Interviewer: The target is a TusA-related sulfurtransferase from Aquificota: MAENLENINPDIVHDATGTYCPIPITELAKVVKQAKTGQIIELQADDEGAIQDVPAWCETTGNEYLGYIDEDGLLRFFVRKTQE

The starting nanobody, numbered sequentially, is: EVQLVESGGGLVQPGGSLRLSCAASGRTEHLVMMAWFRQAPGQEREFVAGITVALGIPLYADSVRGRFTNSRDNSKNTLYLQMNSLRAEDTAVYYCAASRIFRPNGYSDPANYAYWGQGTLVTVSS

Here is the predicted structure of the unmutated complex.
Amino acid sequence: MAENLENINPDIVHDATGTYCPIPITELAKVVKQAKTGQIIELQADDEGAIQDVPAWCETTGNEYLGYIDEDGLLRFFVRKTQE
Amino acid sequence: EVQLVESGGGLVQPGGSLRLSCAASGRTEHLVMMAWFRQAPGQEREFVAGITVALGIPLYADSVRGRFTNSRDNSKNTLYLQMNSLRAEDTAVYYCAASRIFRPNGYSDPANYAYWGQGTLVTVSS
């Protein structure tokens, strides 16, 4: 059975709703820095700019972008820390 | 609920072209991914082409890259597949699919799509 995002149990959930660029990304960076390698972070945001910014941040930093879910405007981004 | 209705299938000669349409209706405002899959007799559904809704990034299976073009008309909530240089192996039922989930490493897996159309038959034969 294929793994999907709705079944992923994140290790850390961080709420960045109510903020705008660059805040969701700066907060993601802080959370990932404190996470252990292999942990999954769910970043919650409602700024549509995060749709472009989260995968770009992951590519730049070498962390794994797992995708996102749009739950009626609540954007739930999933990132796995792969860098020390 | 989301409804997807495909149209534009038909019989075409090898080397010919067809344009498929997929009209989306219902609660479409939070769809994040739309795609075309196809299924030939005796085969599993295979990913053909897709597009991310927010950013409009097209995605293609290697077998159709350069021959098929995916596009979306936001004003009509319609996904298009322009199929050029058609070959006999492109013969299949083509399905439109949609999801509120985007997986960069899983977009080709039909299990990640919640909404499906009824399919439209494309036959490429001389």

Designer: All structures and binding effects here are computed predictions, with no experimental measurements behind them.

Interviewer: The first trial is L55V/I101L. Binder Leu55 rests against target Ile51 and Gln52, and binder Ile101 against target Leu5, Glu6 and Ile69. Keep, cut, or indifferent?

Designer: Cut; predicted binding worsens sharply, and no reliable pose emerges. Both substitutions stay hydrophobic, so reach or branching may matter.

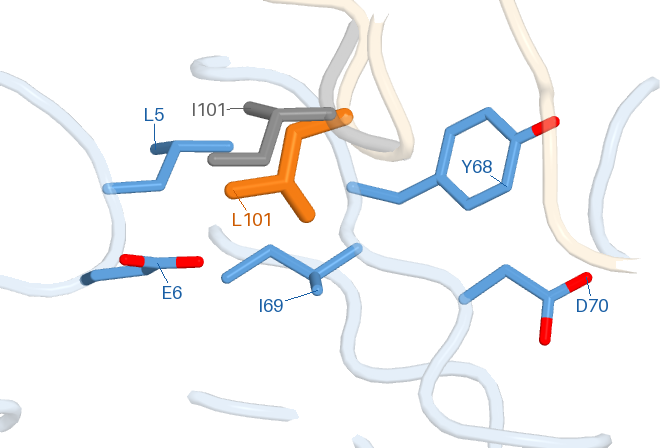
I101L overlaid on the earlier pose near Leu5 and Ile69, with the old side chain gray, the new orange and target residues blue. These views use one predicted model apiece and draw its polar contacts as dashes; only those that persist from model to model count as bonds in the text.

Interviewer: Pro104, in the binder's CDR3, lies against target Tyr65, Leu66 and Gly67. Rate P104N as positive, negative, or null for affinity.

Designer: Strongly negative, most likely. The binder's placement becomes uncertain. Asparagine may fit this stretch of strand poorly.

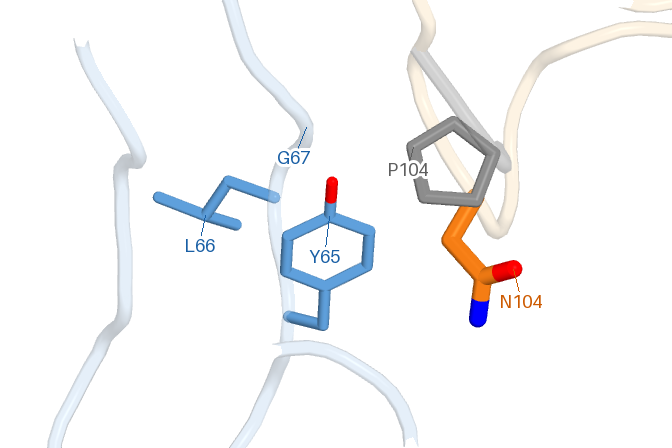
P104N beside target Tyr65, Leu66 and Gly67.

Interviewer: Binder Val32 contacts target Tyr68 and Asp70, while binder Ala54 meets target Ile51. Is V32I/A54R better, worse, or the same?

Designer: Much worse in prediction, without a dependable pose. Both side chains grow, and either could crowd the interface.

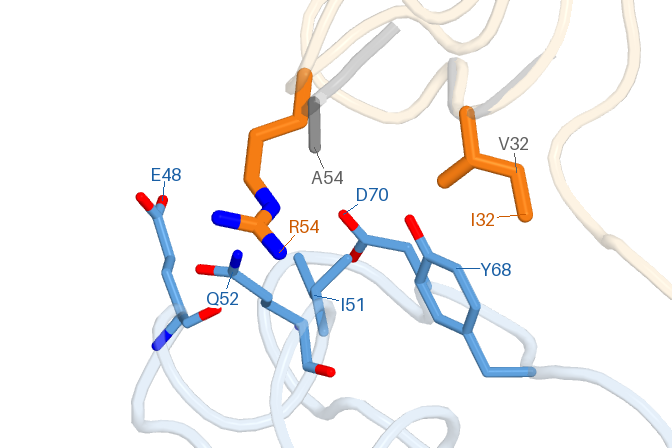
V32I/A54R overlaid on the earlier pose near target Ile51, Tyr68 and Asp70.

Interviewer: Binder Arg103 hydrogen-bonds to the backbone of target Glu3 and touches Asn4 and Leu5. Does L55Q/R103W, which also changes the contact with target Ile51 and Gln52, lose affinity?

Designer: Yes, a large loss is predicted, and the docking is unresolved. Polar glutamine may suit Ile51 poorly, or tryptophan may be too bulky.

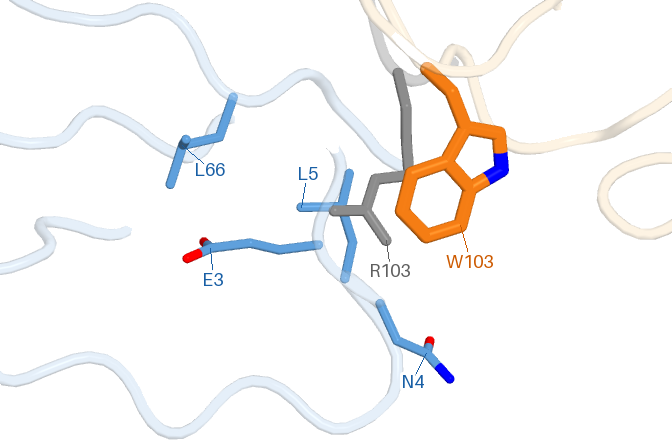
R103W near target Glu3, Asn4 and Leu5.

Interviewer: Binder Phe102 leans on target Tyr68, and their backbones hydrogen-bond. Does F102Y/R103D, again replacing the arginine by target Glu3, enhance binding?

Designer: Yes, predicted binding improves, making this the reference. Tyr102 preserves the phenylalanine's contacts, while Asp103 only grazes target Glu3, Asn4, Leu5 and Leu66. The contacts don't explain the gain.

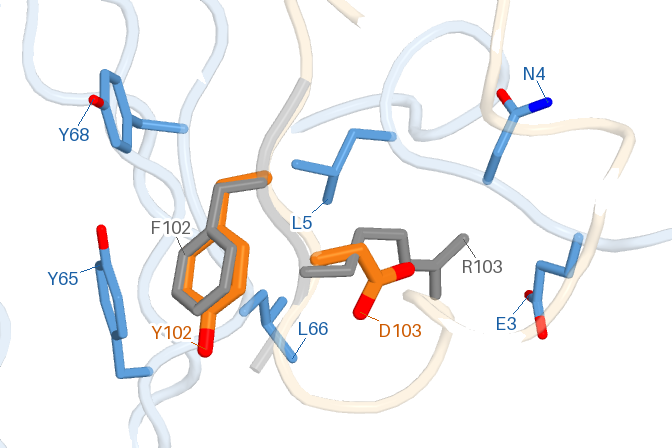
F102Y/R103D near target Glu3, Leu5 and Tyr68.

Interviewer: Give me a call on V32I/D109Y. Binder Val32 sits against target Tyr68 and Asp70; binder Asp109 has no lasting contact.

Designer: Cut; modelled binding falls steeply, with no settled pose. Isoleucine at 32 features in another loss, suggesting limited room, though it again has company.

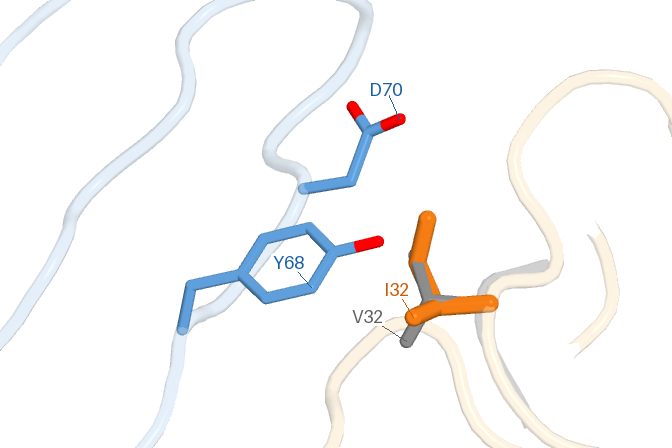
V32I overlaid on the earlier pose beside target Tyr68 and Asp70.

Interviewer: How do you rate L55T/D109T, changing the leucine on target Ile51 and Gln52 and that same aspartate?

Designer: Strongly negative, most likely, and the pose is unreliable. Threonine offers Ile51 less hydrophobic surface, but losing binder Asp109 could also disturb CDR3.

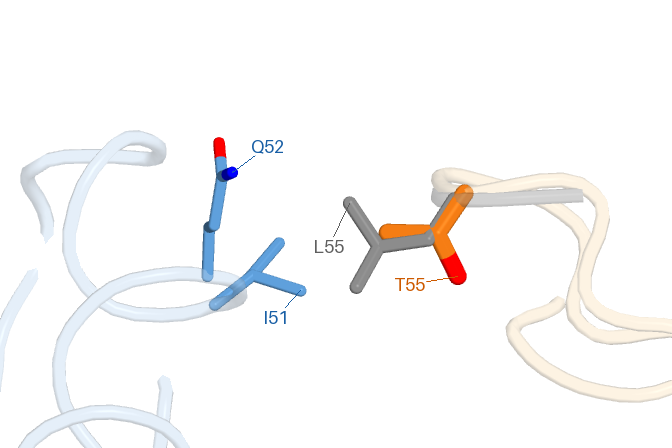
L55T overlaid on the earlier pose beside target Ile51 and Gln52.

Interviewer: Binder Pro104 now touches target Leu66 and Gly67. How does P104Q compare with the reference?

Designer: Better, by prediction, and it carries forward. Gln104 contacts target Leu66 and forms a backbone hydrogen bond with it. Binder Tyr102 also gains contact with target Tyr65, and binder Asp103 with target Leu5. Proline lacks a backbone NH, so supplying one may extend the strand pairing. Yet asparagine has one too, so the side chain or the changed neighbors probably matter.

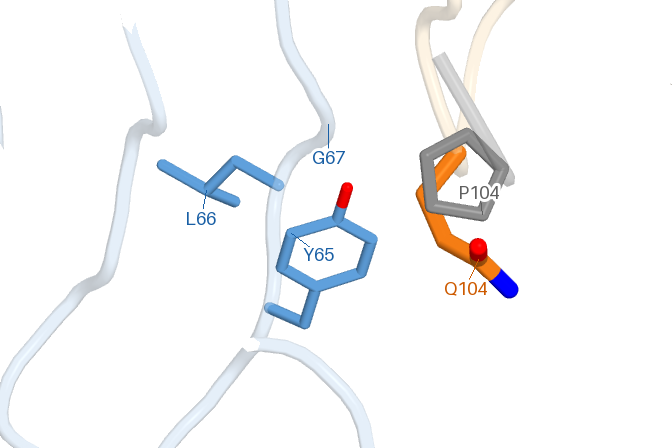
P104Q beside target Tyr65, Leu66 and Gly67.

Interviewer: Binder Glu29 just brushes target Asp70, and Leu55 covers target Ile51 and Gln52. Does E29R/L55Y lose affinity?

Designer: Yes, computed affinity drops heavily, leaving no trustworthy pose. Arginine might seem suited to this acidic patch, but any benefit could be masked by a tyrosine too large for position 55.

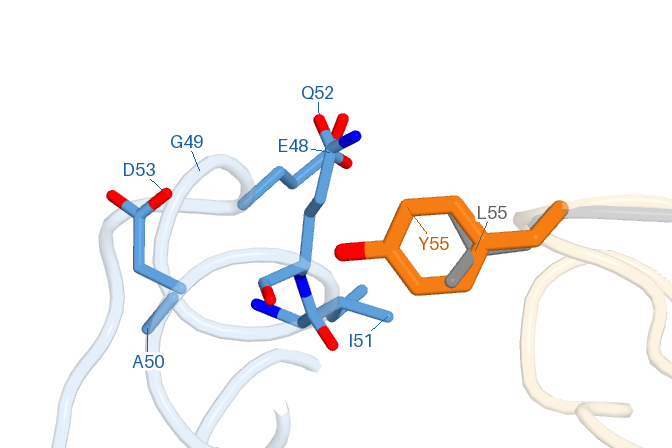
L55Y overlaid on the earlier pose near target Ile51 and Gln52.

Interviewer: Binder His30 hydrogen-bonds to target Asp70 and the Gly73 backbone, and touches Asp72. Does H30Y/V32S, also replacing the valine against target Tyr68, enhance binding?

Designer: No, predicted binding is greatly reduced and the placement is doubtful. Tyrosine probably cannot reproduce histidine's hydrogen bonds, and serine offers Tyr68 little nonpolar surface.

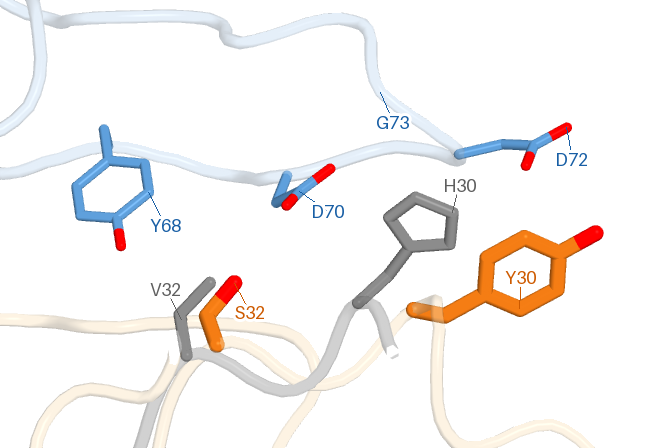
H30Y/V32S near target Tyr68, Asp70, Asp72 and Gly73.

Interviewer: Binder Arg100 pairs backbones with target Asp70, and Ile101 nestles against target Leu5, Glu6 and Ile69. Keep or cut R100I/I101L?

Designer: Cut; expected binding is far weaker, with no clear pose. Either substitution could unsettle CDR3 where it meets the target's strand.

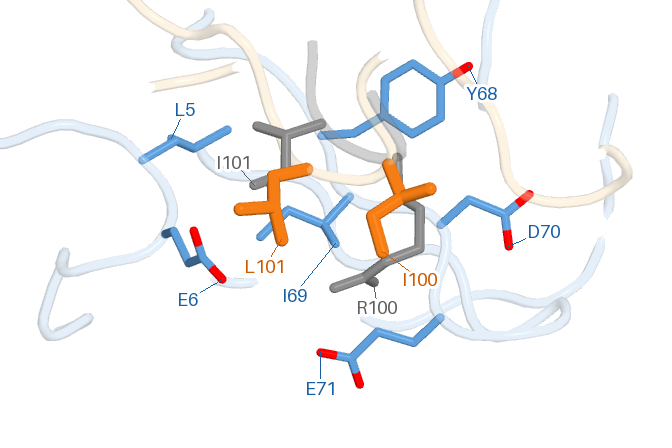
R100I/I101L overlaid on the earlier pose near target Leu5, Ile69 and Asp70.

Interviewer: Rate V32L/T52H. Binder Val32 adjoins target Tyr68 and Asp70, while binder Thr52 makes no consistent contact.

Designer: Strongly negative, most likely; the complex is poorly defined. Added bulk at either position could be responsible.

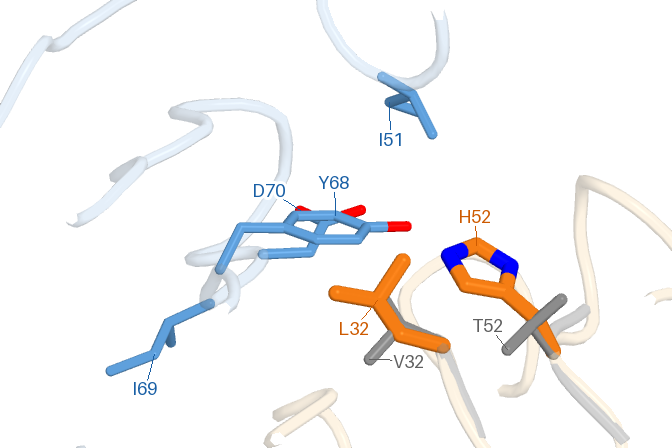
V32L/T52H overlaid on the earlier pose near target Ile51, Tyr68 and Asp70.

Interviewer: Binder Gln104 pairs with target Leu66, and binder Asn112 hydrogen-bonds to target Asn4. Is Q104L/N112L better, worse, or the same?

Designer: Far worse, as modelled. Leu104 retains the backbone bond and contact with Leu66, but Leu112 hardly reaches Asn4. That lost hydrogen bond is a plausible cause, though the substitutions aren't separated.

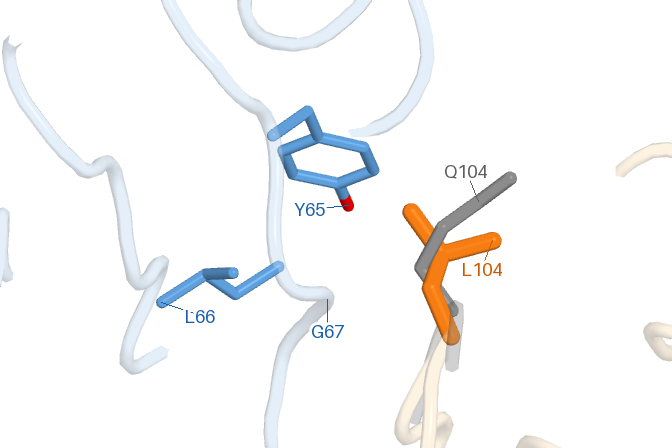
Q104L beside target Tyr65, Leu66 and Gly67.

Interviewer: Binder Arg100 bonds to target Asp70 through its backbone. Does R100H alone lose affinity?

Designer: Yes, the predicted loss is large, and no convincing pose remains. Histidine could make the same backbone bond, so that contact doesn't explain it. Arginine's charge may complement the target's nearby Glu6, Asp70 and Glu71.

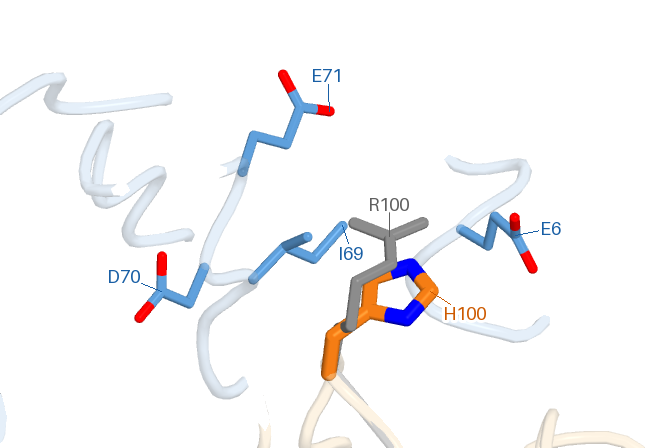
R100H overlaid on the earlier pose near target Glu6, Asp70 and Glu71.

Interviewer: Does R100M, putting a long, flexible side chain at that Asp70 contact, enhance binding?

Designer: No, computed binding falls sharply, again with uncertain docking. Length alone seems insufficient, consistent with a need for arginine's charged tip.

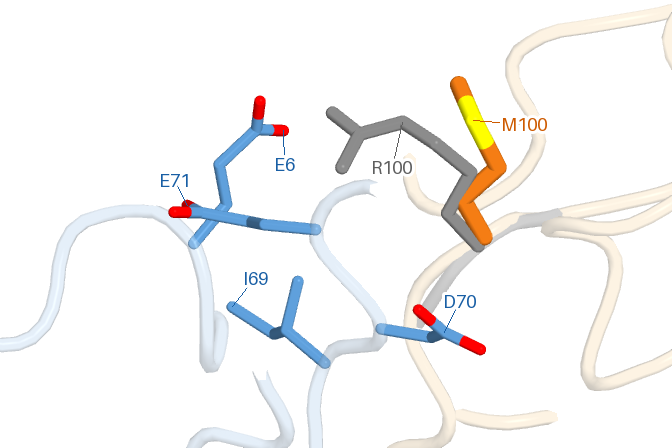
R100M overlaid on the earlier pose near target Glu6, Asp70 and Glu71.

Interviewer: Binder Tyr102 contacts target Tyr65 and Tyr68, and Asp103 now touches target Leu5 and hydrogen-bonds to its backbone. Your call on Y102F/D103N?

Designer: Keep; predicted binding improves greatly, and this becomes the reference. Phe102 holds the same contacts. Asn103 stays against Leu5 but hydrogen-bonds to the target's Glu3 backbone. Binder Gln104 gains contact with target Tyr65, and binder Asn105 with target Ala2. Removing a negative charge near an acidic segment may help, though the credit belongs to the pair.

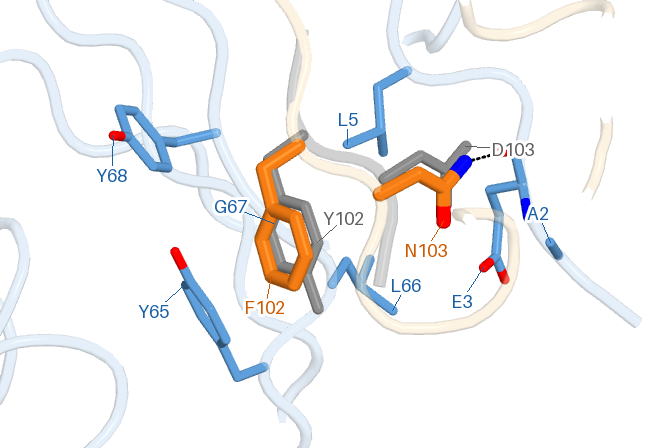
Y102F/D103N near target Glu3, Leu5, Tyr65 and Tyr68.

Interviewer: Rate V32L/I101L, changing the binder's valine at target Tyr68 and Asp70 and its isoleucine at target Leu5, Glu6 and Ile69.

Designer: Strongly negative, most likely, with no credible pose. Both positions lose branching next to the backbone, which may matter for fit.

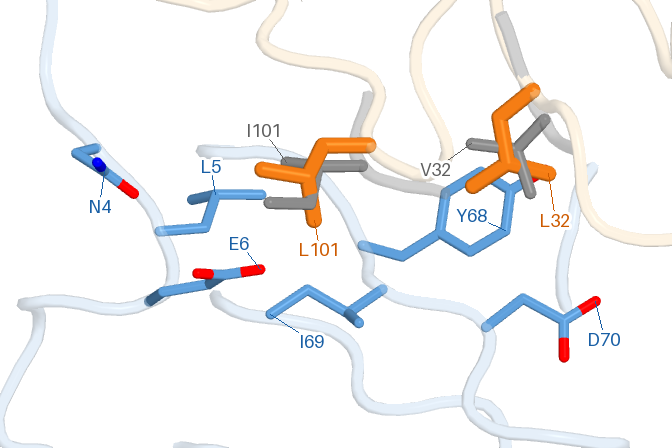
V32L/I101L near target Leu5, Tyr68, Ile69 and Asp70.

Interviewer: How does I101M alone, at that same Leu5, Glu6 and Ile69 patch, compare with the reference?

Designer: Worse, in prediction. Met101 keeps target Leu5 and Ile69 but trades Glu6 for Asn4. Binder Gln104 loses target Tyr65, and binder Asn105 loses target Ala2. Isoleucine's shape may seat the whole loop better.

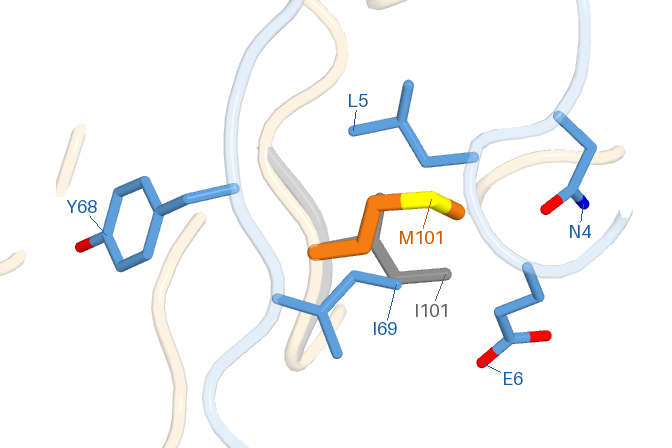
I101M near target Asn4, Leu5, Glu6 and Ile69.

Interviewer: Binder Leu55 still lies on target Ile51 and Gln52. Does L55H lose affinity?

Designer: Yes, a large loss is predicted, although His55 touches both residues. A flat, polar ring probably matches Ile51 less well than leucine does.

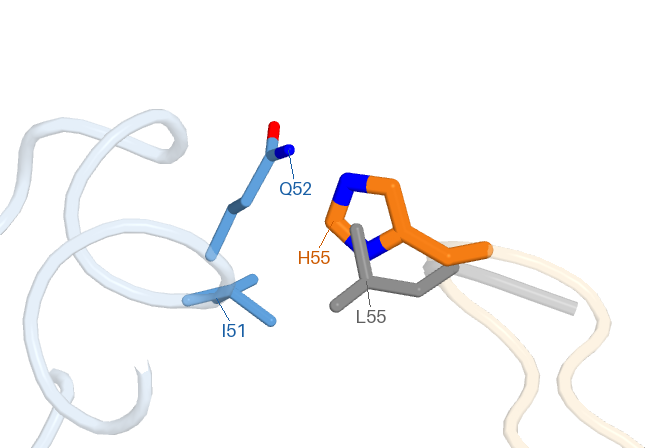
L55H beside target Ile51 and Gln52.

Interviewer: Which design is best overall?

Designer: The one carrying R103N/P104Q relative to the start, with Phe102 restored. Its modelled interface is confident and its predicted binding far better: EVQLVESGGGLVQPGGSLRLSCAASGRTEHLVMMAWFRQAPGQEREFVAGITVALGIPLYADSVRGRFTNSRDNSKNTLYLQMNSLRAEDTAVYYCAASRIFNQNGYSDPANYAYWGQGTLVTVSS

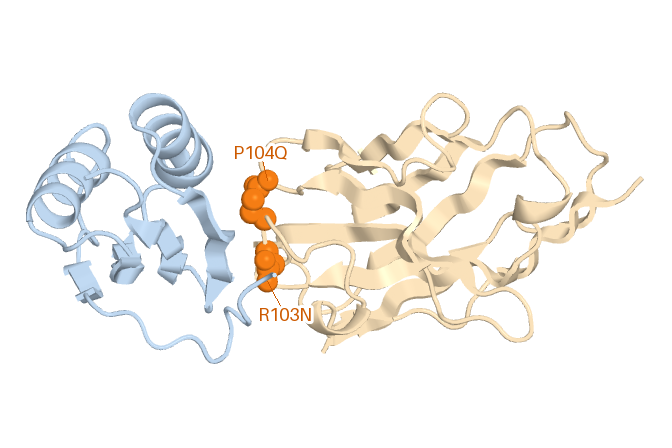
The whole final complex, target pale blue and binder pale orange, with side chains differing from the start as orange spheres.

Interviewer: What does this target want from a binder?

Designer: The predictions favor a CDR3 running along the target's strand, with binder Arg100, Phe102 and Gln104 pairing backbones with target Asp70, Tyr68 and Leu66. They favor arginine at 100, isoleucine at 101 against target Leu5 and Ile69, and an aromatic ring at 102. Neutral amides follow: Asn103 bonds to the target's Glu3 backbone, Gln104 lies on Tyr65, and Asn105 bonds to Glu64.

In CDR1, binder Arg27 forms a salt bridge with target Asp72, His30 bonds to Asp70, and compact Val32 meets Tyr68. In CDR2, nonpolar Ala54 and Leu55 cover target Ile51.

Single substitutions argue against histidine or methionine at 100, methionine at 101, histidine at 55 and asparagine at 104. Changing 30, 32 or 54 also looks risky, though that evidence comes only from paired substitutions.